# Substitutions in a minibinder against a Gilliamella BioF2-like acetyltransferase domain-containing protein

The target was a BioF2-like acetyltransferase domain-containing protein from Gilliamella.

Target sequence: MRRKNQITVHCYNKNNRSELMFFYDLYLKTMKKVNANYCISLPLIEDLLNDERNAELYFAYYNGKIVSGSIILKSKNNIFYWINASDSVSLKFKPNHKVLSHIITKYSDIDYINLGGSHSDTLRQFKKTWVAKDFKYYVFEKAF

Starting binder sequence: MYFSDEEFKDKLLRLIKEIASGVILRIFKTENPKIPWSLVILQRKSGEILLYGLVENKTADEILSKFEFKVSTEEHDVIEN

The predicted pose of the binder on its target:
């Protein structure tokens, strides 16, 4: 009857930097758990978020606690769902569905919202909820 | 910090020159003409991301013209409003 309606979504406000620090700790834990090859530095994240025209960070709260954070990159007609870090115990409440729903509603006048590639069945199933279309991307890579 | 495409390109090229080695540049670009933006990432081999941003495809093409790239493909899930 309740519980799922207890997740709220808020956009990061620079006045609440302690929330960013909590998110970054969650991000590092998530990256370690998935044995990620690279991590984004906190200074880079702060630089991106300093101007909301470039990027925004959204938090999902459950019972007053951040359980998920997602960073989007922005341009005039395109949004890229870039980074997600989530408390794994809290995934059963589907906080990332709430965050993405909020973003889609807020940016309903943006032509394209890119959810990135699908590397797992869980990620693919999540993206099916949103009636996304497949777009082919070329990945150009140069090592120096 | 806000980056115009020219400021992003200049910073990217300066970082590549200054660091010289141990970095990876990735550019994600679609053929779909309705999506005029490309994603550009510069990272250290160790994993640190040094620069990240969306640029117009014209700017991405300018960057692509400066180096030889290994090319692969992937599919992105895109919500079209």
């Amino acid at each position: 009857m309740r519980r799922k309606n207890q997740i709220t979504v808020h956009c990061y406000n620079k006045n609440n930097r302690s929330e960013l620090m909590f998110f970054y700790d969650l991000y590092l834990k998530t990256m370690k758990k998935v044995n990620a090859n690279y991590c984004i530095s906190l200074p880079l994240i702060e630089d991106l978020l300093n101007d909301e025209r470039n990027a925004e960070l959204y938090f999902a709260y459950y019972n007053g606690k951040i359980v998920s954070g997602s960073i989007i990159l922005k341009s005039k007609n395109n949004i890229f769902y870039w980074i997600n870090a989530s408390d794994s115990v809290s995934l059963k409440f589907k906080p990332n569905h709430k965050v993405l729903s909020h973003i889609i509603t807020k940016y309903s006048d943006i032509d394209y919202i890119n959810l990135g590639g699908s590397h797992s069945d869980t990620l693919r199933q999540f993206k099916k909820t949103w009636v996304a279309k497949d777009f082919k991307y070329y990945v150009f890579e140069k090592a120096f | 910090m806000y980056f115009s495409d020219e400021e992003f390109k200049d910073k990217l090229l300066r970082l590549i020159k200054e660091i010289a080695s141990g970095v990876i540049l990735r550019i994600f670009k679609t053929e779909n003409p309705k999506i005029p933006w490309s994603l550009v990432i510069l990272q250290r081999k160790s994993g640190e991301i040094l620069l990240y941003g969306l640029v117009e495809n014209k700017t991405a093409d300018e960057i692509l013209s400066k180096f030889e790239f290994k090319v692969s493909t992937e599919e992105h899930d895109v919500i079209e409003n």

All structures and effects on binding were computed, and none has been tested by experiment.

## Trial 1: Y2W

In silico, Y2W left the predicted affinity about the same. The binder's loop residue Y2 lay against target D51 and R53, and the larger tryptophan kept D51 while exchanging R53 for N54. Either ring apparently suited this polar patch, and the starting design remained the template for the next trial.

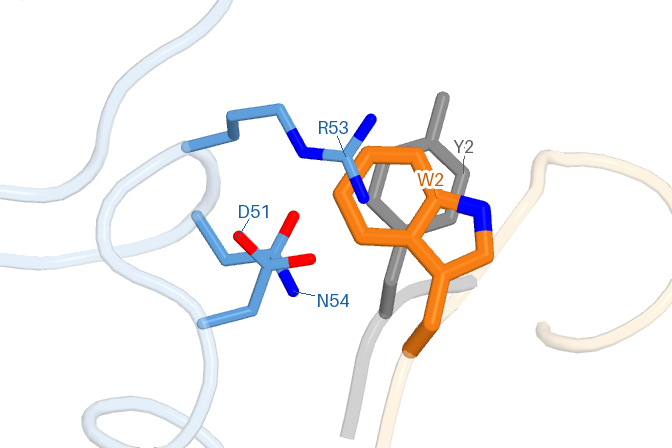
Y2W beside target D51, R53 and N54, with the old side chain in gray, the new one in orange and target residues in blue. The close-ups each come from a single predicted structure, whose polar contacts are dashed; the discussion ignores those that don't recur across predictions.

## Trial 2: D77I

Once D77I was made, the binder was predicted to grip the target more tightly than the template did. In strand 4, D77 had formed a hydrogen bond with target S118 and a salt bridge with K127, but sat near the like-charged D134. Isoleucine kept the backbone hydrogen bonds to target L115 and G116 and rested against L115, S118 and L123. Relief of repulsion and added nonpolar contact probably outweighed the lost polar bonds. D77I was carried forward.

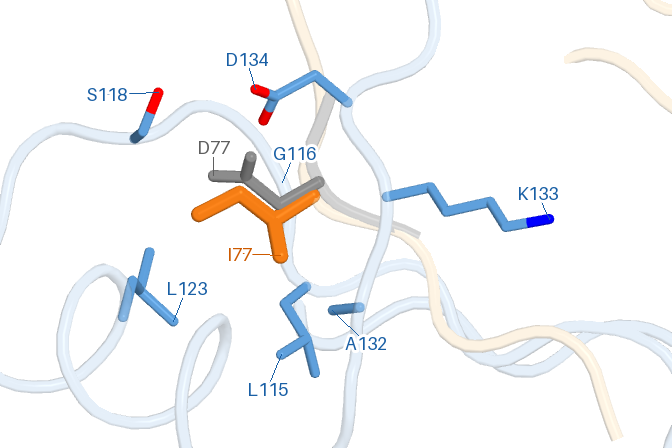
D77I among target L115, G116, S118, L123 and D134.

## Trial 3: M1Y, K34F and H76I

Checked in silico, M1Y, K34F and H76I together looked like a large downgrade. In the template, M1 touched target D47 and K34 touched Y112, while H76 in strand 4 hydrogen-bonded to target N114 and lay against G116 and Y137. The variant could not be placed reliably on the target, so its contacts offered no explanation and no single substitution could be blamed. The template was kept.

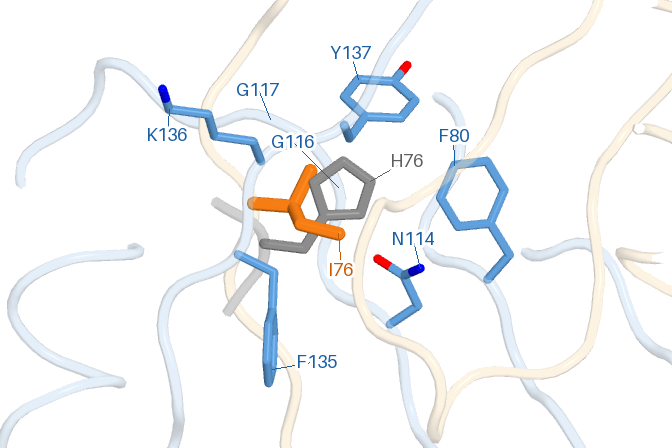
H76I with target F80, N114, G116, F135 and Y137.

## Trial 4: E31Y

With E31Y, binding was predicted to be essentially untouched. The binder's loop glutamate had leaned on target Y138 and hydrogen-bonded to it, whereas tyrosine kept the contact without the bond. Contact between the rings may have made up the difference. The substitution was not retained.

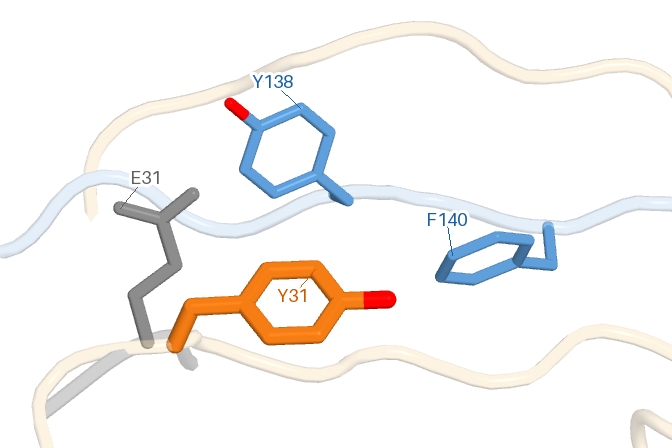
E31Y near target Y138 and F140.

## Trial 5: L25H, Q43A and L54F

When the binder took on L25H, Q43A and L54F, its modeled engagement with the target was preserved. Position 25 bonded to target K142 through its backbone, which histidine did equally, and Q43A removed only a glancing contact with target Y38. F54 covered target L73, S75 and F80 as leucine had, though it lost K74. The larger ring seemed to add little, and the template was unchanged.

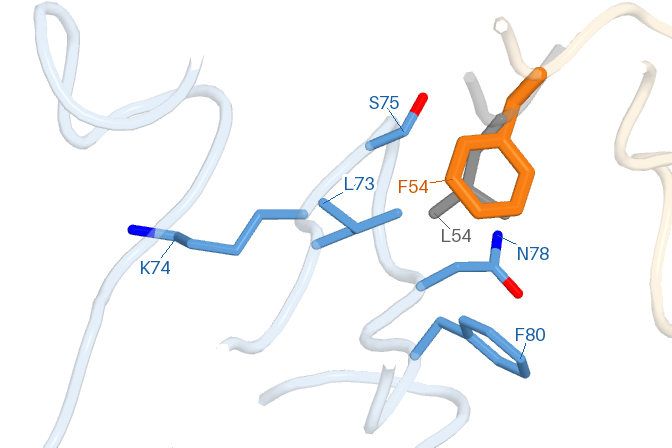
L54F beside target L73, K74, S75 and F80.

## Trial 6: I35L, I77L and V78A

In silico, I35L, I77L and V78A lowered the predicted affinity. L35 still met target Y112 and F135. L77 held its backbone bonds, but its side chain moved from target L115, S118 and L123 to R124, K127, A132 and D134. A78 no longer reached target Y112 or N114. A poorer fit along strand 4 was a plausible cause, although the substitutions were not separated. None was kept.

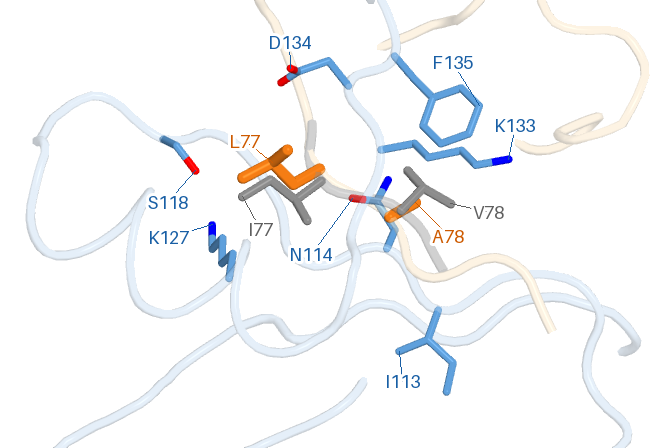
I77L and V78A among target N114, S118, K127, D134 and F135.

## Trial 7: R26Y

Once R26Y was made, the binder was expected to hold the target more loosely than the template did. R26 in strand 1 formed a salt bridge with target E141, and tyrosine stayed against that glutamate without a complementary charge. The cost may have come from the lost charge pair, from a bulky ring ill suited to the site, or from both. Arginine was retained.

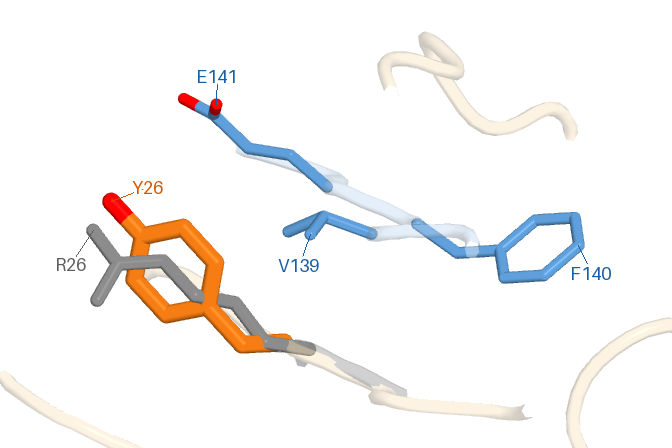
R26Y next to target V139, F140 and E141.

## Trial 8: I27F, E68Y and H76F

Evaluated computationally, I27F, E68Y and H76F looked like a wash. F27 added side-chain contact with target F140, while position 68 still only grazed K142. F76 gave up the hydrogen bond to target N114 but stayed against it and also reached F80 and G117. This suggested that another flat ring could stand in for histidine. The set was not adopted.

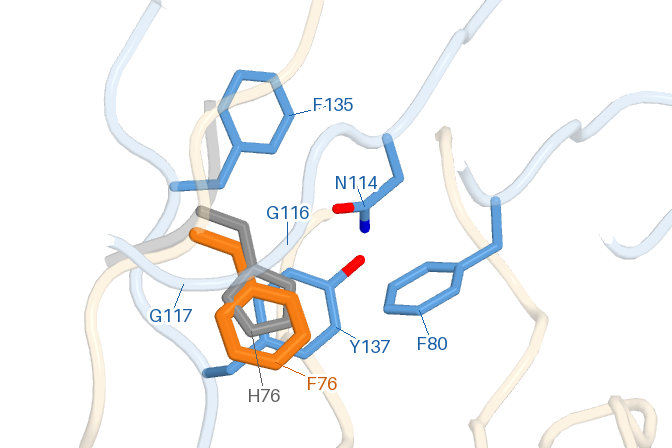
H76F among target F80, N114, G116, G117 and Y137.

## Trial 9: I35K

With I35K, binding was predicted to be compromised. The binder's loop isoleucine lay against the rings of target Y112 and F135, whereas lysine reached only Y112. Elsewhere, binder Y52 lost contact with target W82. Placing a charge beside the aromatic patch may have mattered more than the reduced contact itself. The template kept I35.

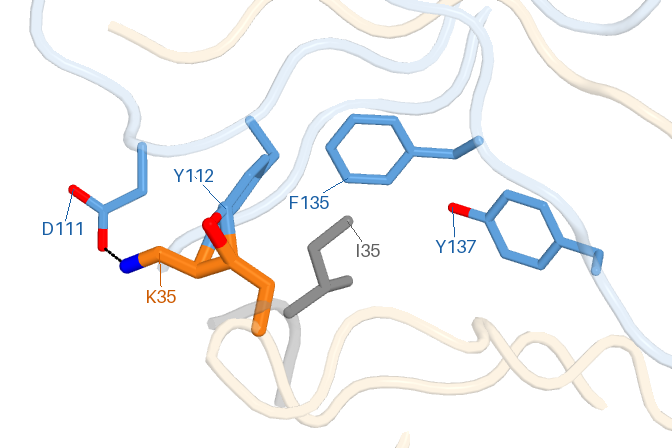
I35K beside target D111, Y112, F135 and Y137.

## Trial 10: V23L, I27K and E74K

When the binder took on V23L, I27K and E74K, its predicted engagement was severely impaired. The contacts did not explain a loss of this size: backbone bonds to target F144, F140 and Y137 persisted, and L23 still lay against F144. K27 and K74 placed positive charge beside the nonpolar target residues F140 and V139, which may have been unfavorable, but neither was tested alone. The template stood.

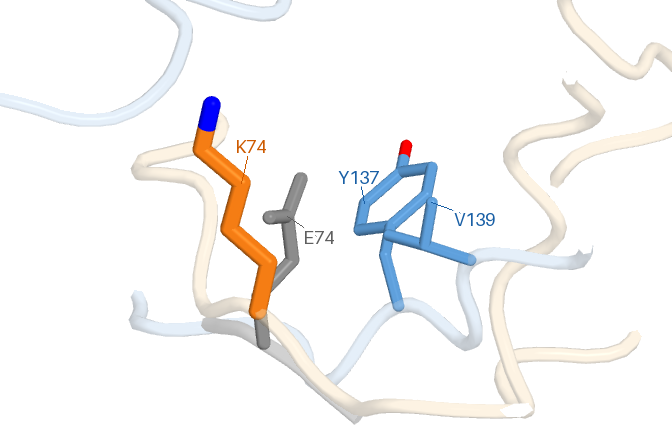
E74K with target Y137 and V139.

## Trial 11: I16Q, R26P and E31I

In silico, I16Q, R26P and E31I reduced the expected affinity. Q16 maintained contact with target F144, and I31 exchanged a hydrogen bond to target Y138 for a backbone bond to K136. P26 lost the salt bridge and nearly all contact with target E141. Proline lacks a backbone NH and generally fits poorly within a strand, making it a plausible but unproven cause. The substitutions were discarded.

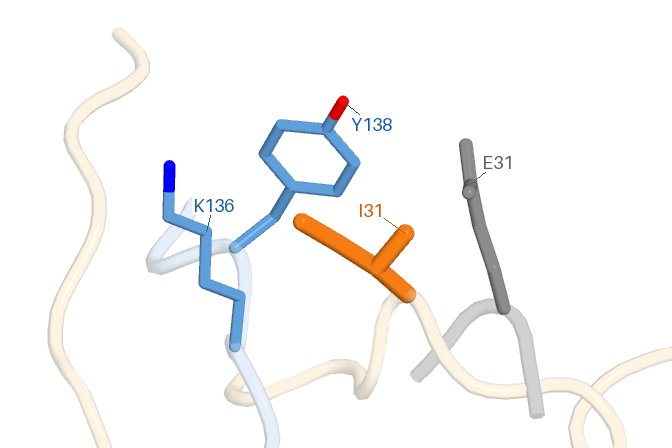
E31I beside target K136 and Y138.

## Trial 12: I16K, T30P and W37T

Once I16K, T30P and W37T were made, the modeled grip was tighter than the template's. K16 in helix 1 still touched target F144. P30, at the end of strand 1, lost threonine's hydrogen bond to the target K136 backbone but stayed against Y137, and the neighboring binder residue E31 gained a backbone bond to K136. T37 hydrogen-bonded to target N78 as tryptophan had, with much less bulk.

Proline may have steadied the following loop, and threonine generally suits a strand, but the credit could not be divided. All three entered the template.

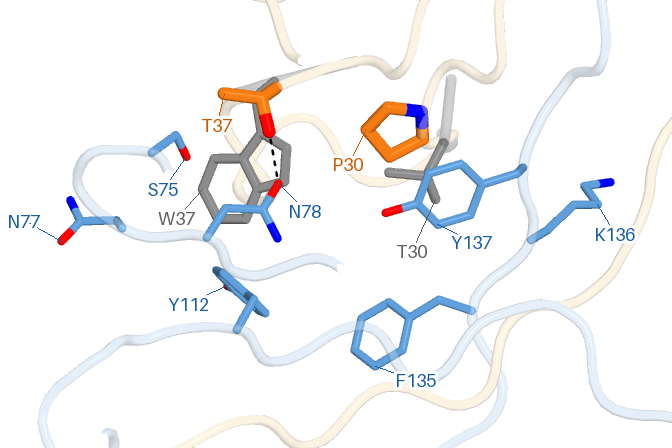
W37T and T30P with target S75, N78, K136 and Y137.

## Trial 13: Y52V

Checked in silico, Y52V looked like an upgrade. Y52 in strand 3 had contacted target L73 and W82 and hydrogen-bonded to the latter. Valine lost that bond and L73, settling against L48 and W82. A compact, nonpolar side chain that favors strands probably fitted this hydrophobic surface better than a large ring bearing a hydroxyl. Y52V was carried forward.

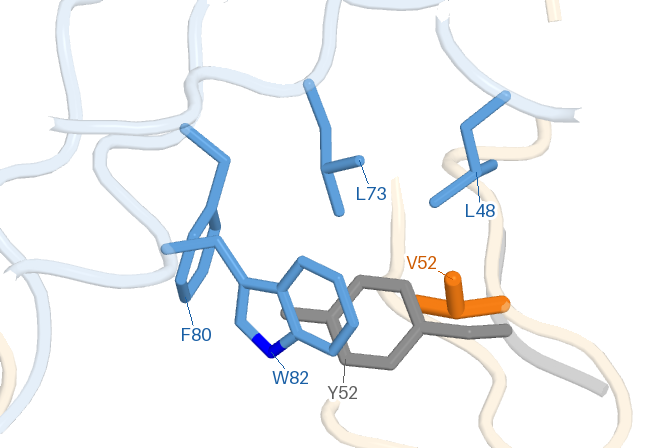
Y52V among target L48, L73, F80 and W82.

## Trial 14: S21P

With S21P, binding was predicted to be largely unaffected. Serine and proline alike only brushed target F144 from a binder loop, so the position probably offered little to gain or lose. Serine stayed in the template.

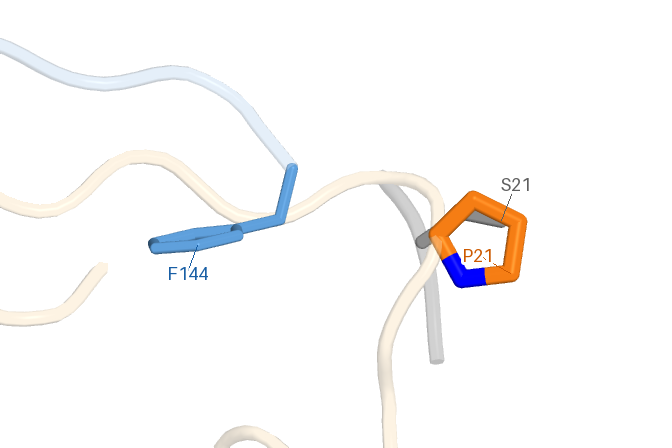
S21P near target F144.

## Trial 15: K11R, R26L and I35T

When the binder took on K11R, R26L and I35T, its computed engagement was preserved. Salt bridges from K11 to target D47 and from R26 to target E141 disappeared, although L26 still lay against E141. T35 only skimmed target Y112, F135 and Y137.

The contacts did not explain this tolerance. It suggested that the penalties of R26Y and I35K owed more to the residues introduced than to the contacts lost, although the template had since changed. The set was not retained.

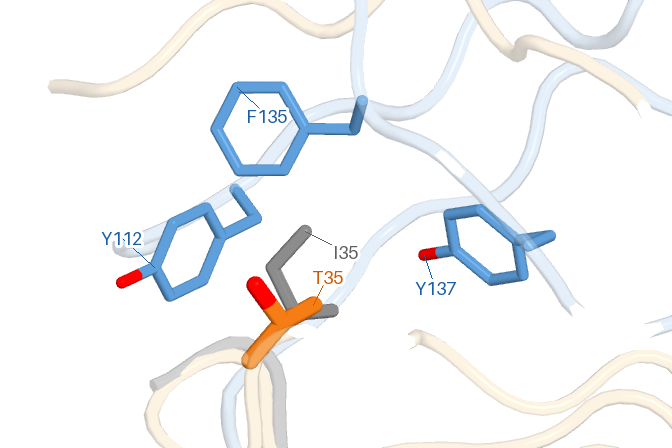
I35T beside target Y112, F135 and Y137.

## Trial 16: F3Y

In silico, F3Y did not appreciably alter the predicted affinity. The binder's loop phenylalanine rested against target R53, whereas tyrosine made only faint contact with N54. The contact with R53 therefore appeared to contribute little, and the template was unchanged.

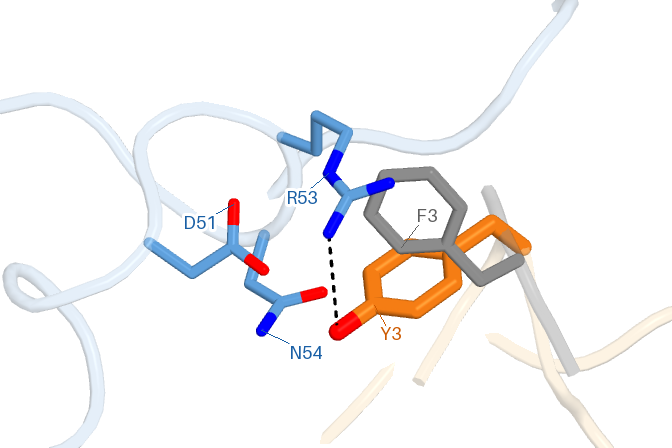
F3Y near target D51, R53 and N54.

## Trial 17: Y2F, E48H and K70A

Once Y2F, E48H and K70A were made, the binder was predicted to grip about as tightly as the template. There, Y2 lay along target R53 and K74 to K76 and hydrogen-bonded to the S75 backbone, whereas F2 had only a backbone bond to N54. H48 remained marginal near target C39, and A70 kept the backbone pairing with target E141. The original side chains seemed dispensable, and no replacement was adopted.

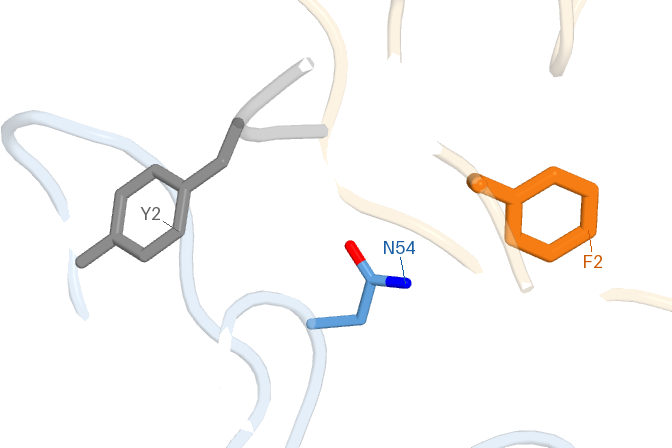
Y2F near target N54, with the old binder laid onto the new pose.

## Trial 18: T73Y

Assessed in silico, T73Y looked like neither a gain nor a loss. In strand 4, both threonine and tyrosine lay against target K136 and Y138. The site apparently had room for a ring but offered it no new partner, and threonine was kept.

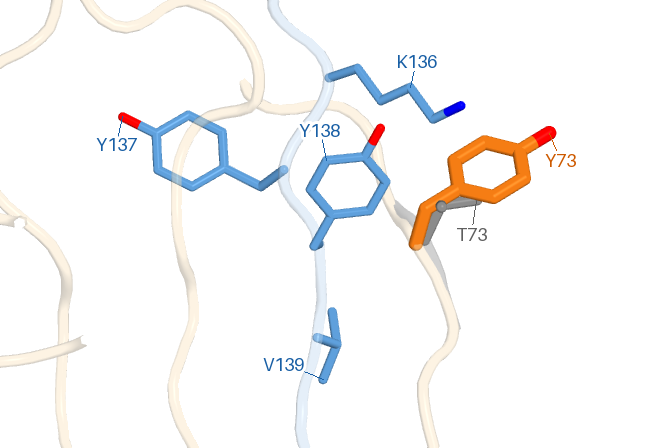
T73Y alongside target K136, Y137, Y138 and V139.

## Trial 19: K34F, F67Y and I77Y

With K34F, F67Y and I77Y, binding was expected to remain about the same. Position 34 scarcely reached target Y112 with either residue, and Y67 added target K142 to its contact with F144. Y77 kept its backbone bonds and its contacts with target R124 and K127, exchanging side-chain contact with L115 for D134. Elsewhere, binder G47 and I49 lost their backbone bonds to target C39.

Gains and losses may have canceled, but the result was consistent with position 77 accepting more than one uncharged residue. The template was retained.

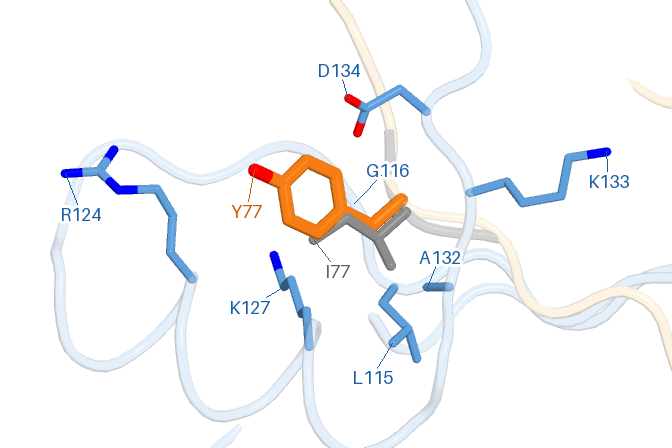
I77Y among target L115, G116, R124, K127 and D134.

## Final design: I16K, T30P, W37T, Y52V and D77I

The best design was the template established in trial 13, which was predicted to bind far better than the starting design and had a confidently modeled interface.

Final binder sequence: MYFSDEEFKDKLLRLKKEIASGVILRIFKPENPKIPTSLVILQRKSGEILLVGLVENKTADEILSKFEFKVSTEEHIVIEN

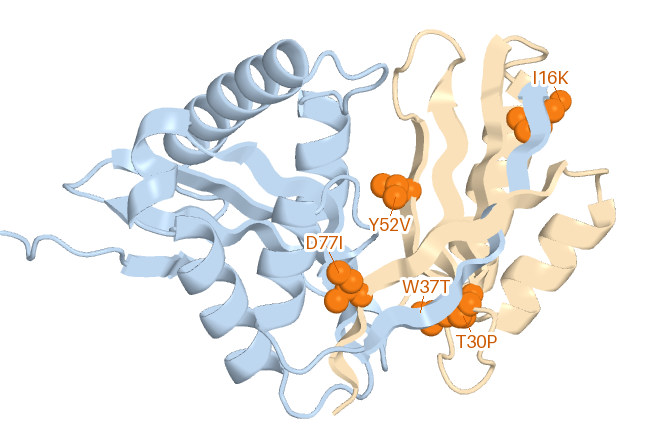
The whole final complex, with the target in pale blue, the binder in pale orange and side chains that differ from the start as orange spheres.

## What the predictions favored

The modeled interface rested on backbone pairing. Binder strands 1 and 4 ran along the target's C-terminal strand, together spanning K133 to F144, and strand 4 also paired with target I113, L115 and G116. Nonpolar side chains accompanied this pairing: binder V23 and F67 met target F144, binder L64, F69 and V71 met F140, and binder I79 met I104, L115 and W130. Most of these were never varied.

The clearest preferences, each from a single substitution, were isoleucine over aspartate at binder position 77, near target L115 and D134, and valine over tyrosine at position 52, beside target L48 and W82. Both gave up a hydrogen bond for a branched, nonpolar side chain. Binder K16, P30 and T37 were favored as a group. Combined substitutions gave weaker support for keeping valine at 78 and a flat ring at 76, while changes at binder positions 2, 3, 21 and 73 made little difference.

The predictions argued against an acid at binder position 77, lysine at 35 and tyrosine at 26. Less certainly, because they appeared only in combinations, they also argued against proline at 26 and lysines at 27 and 74, in the strands that paired with the target.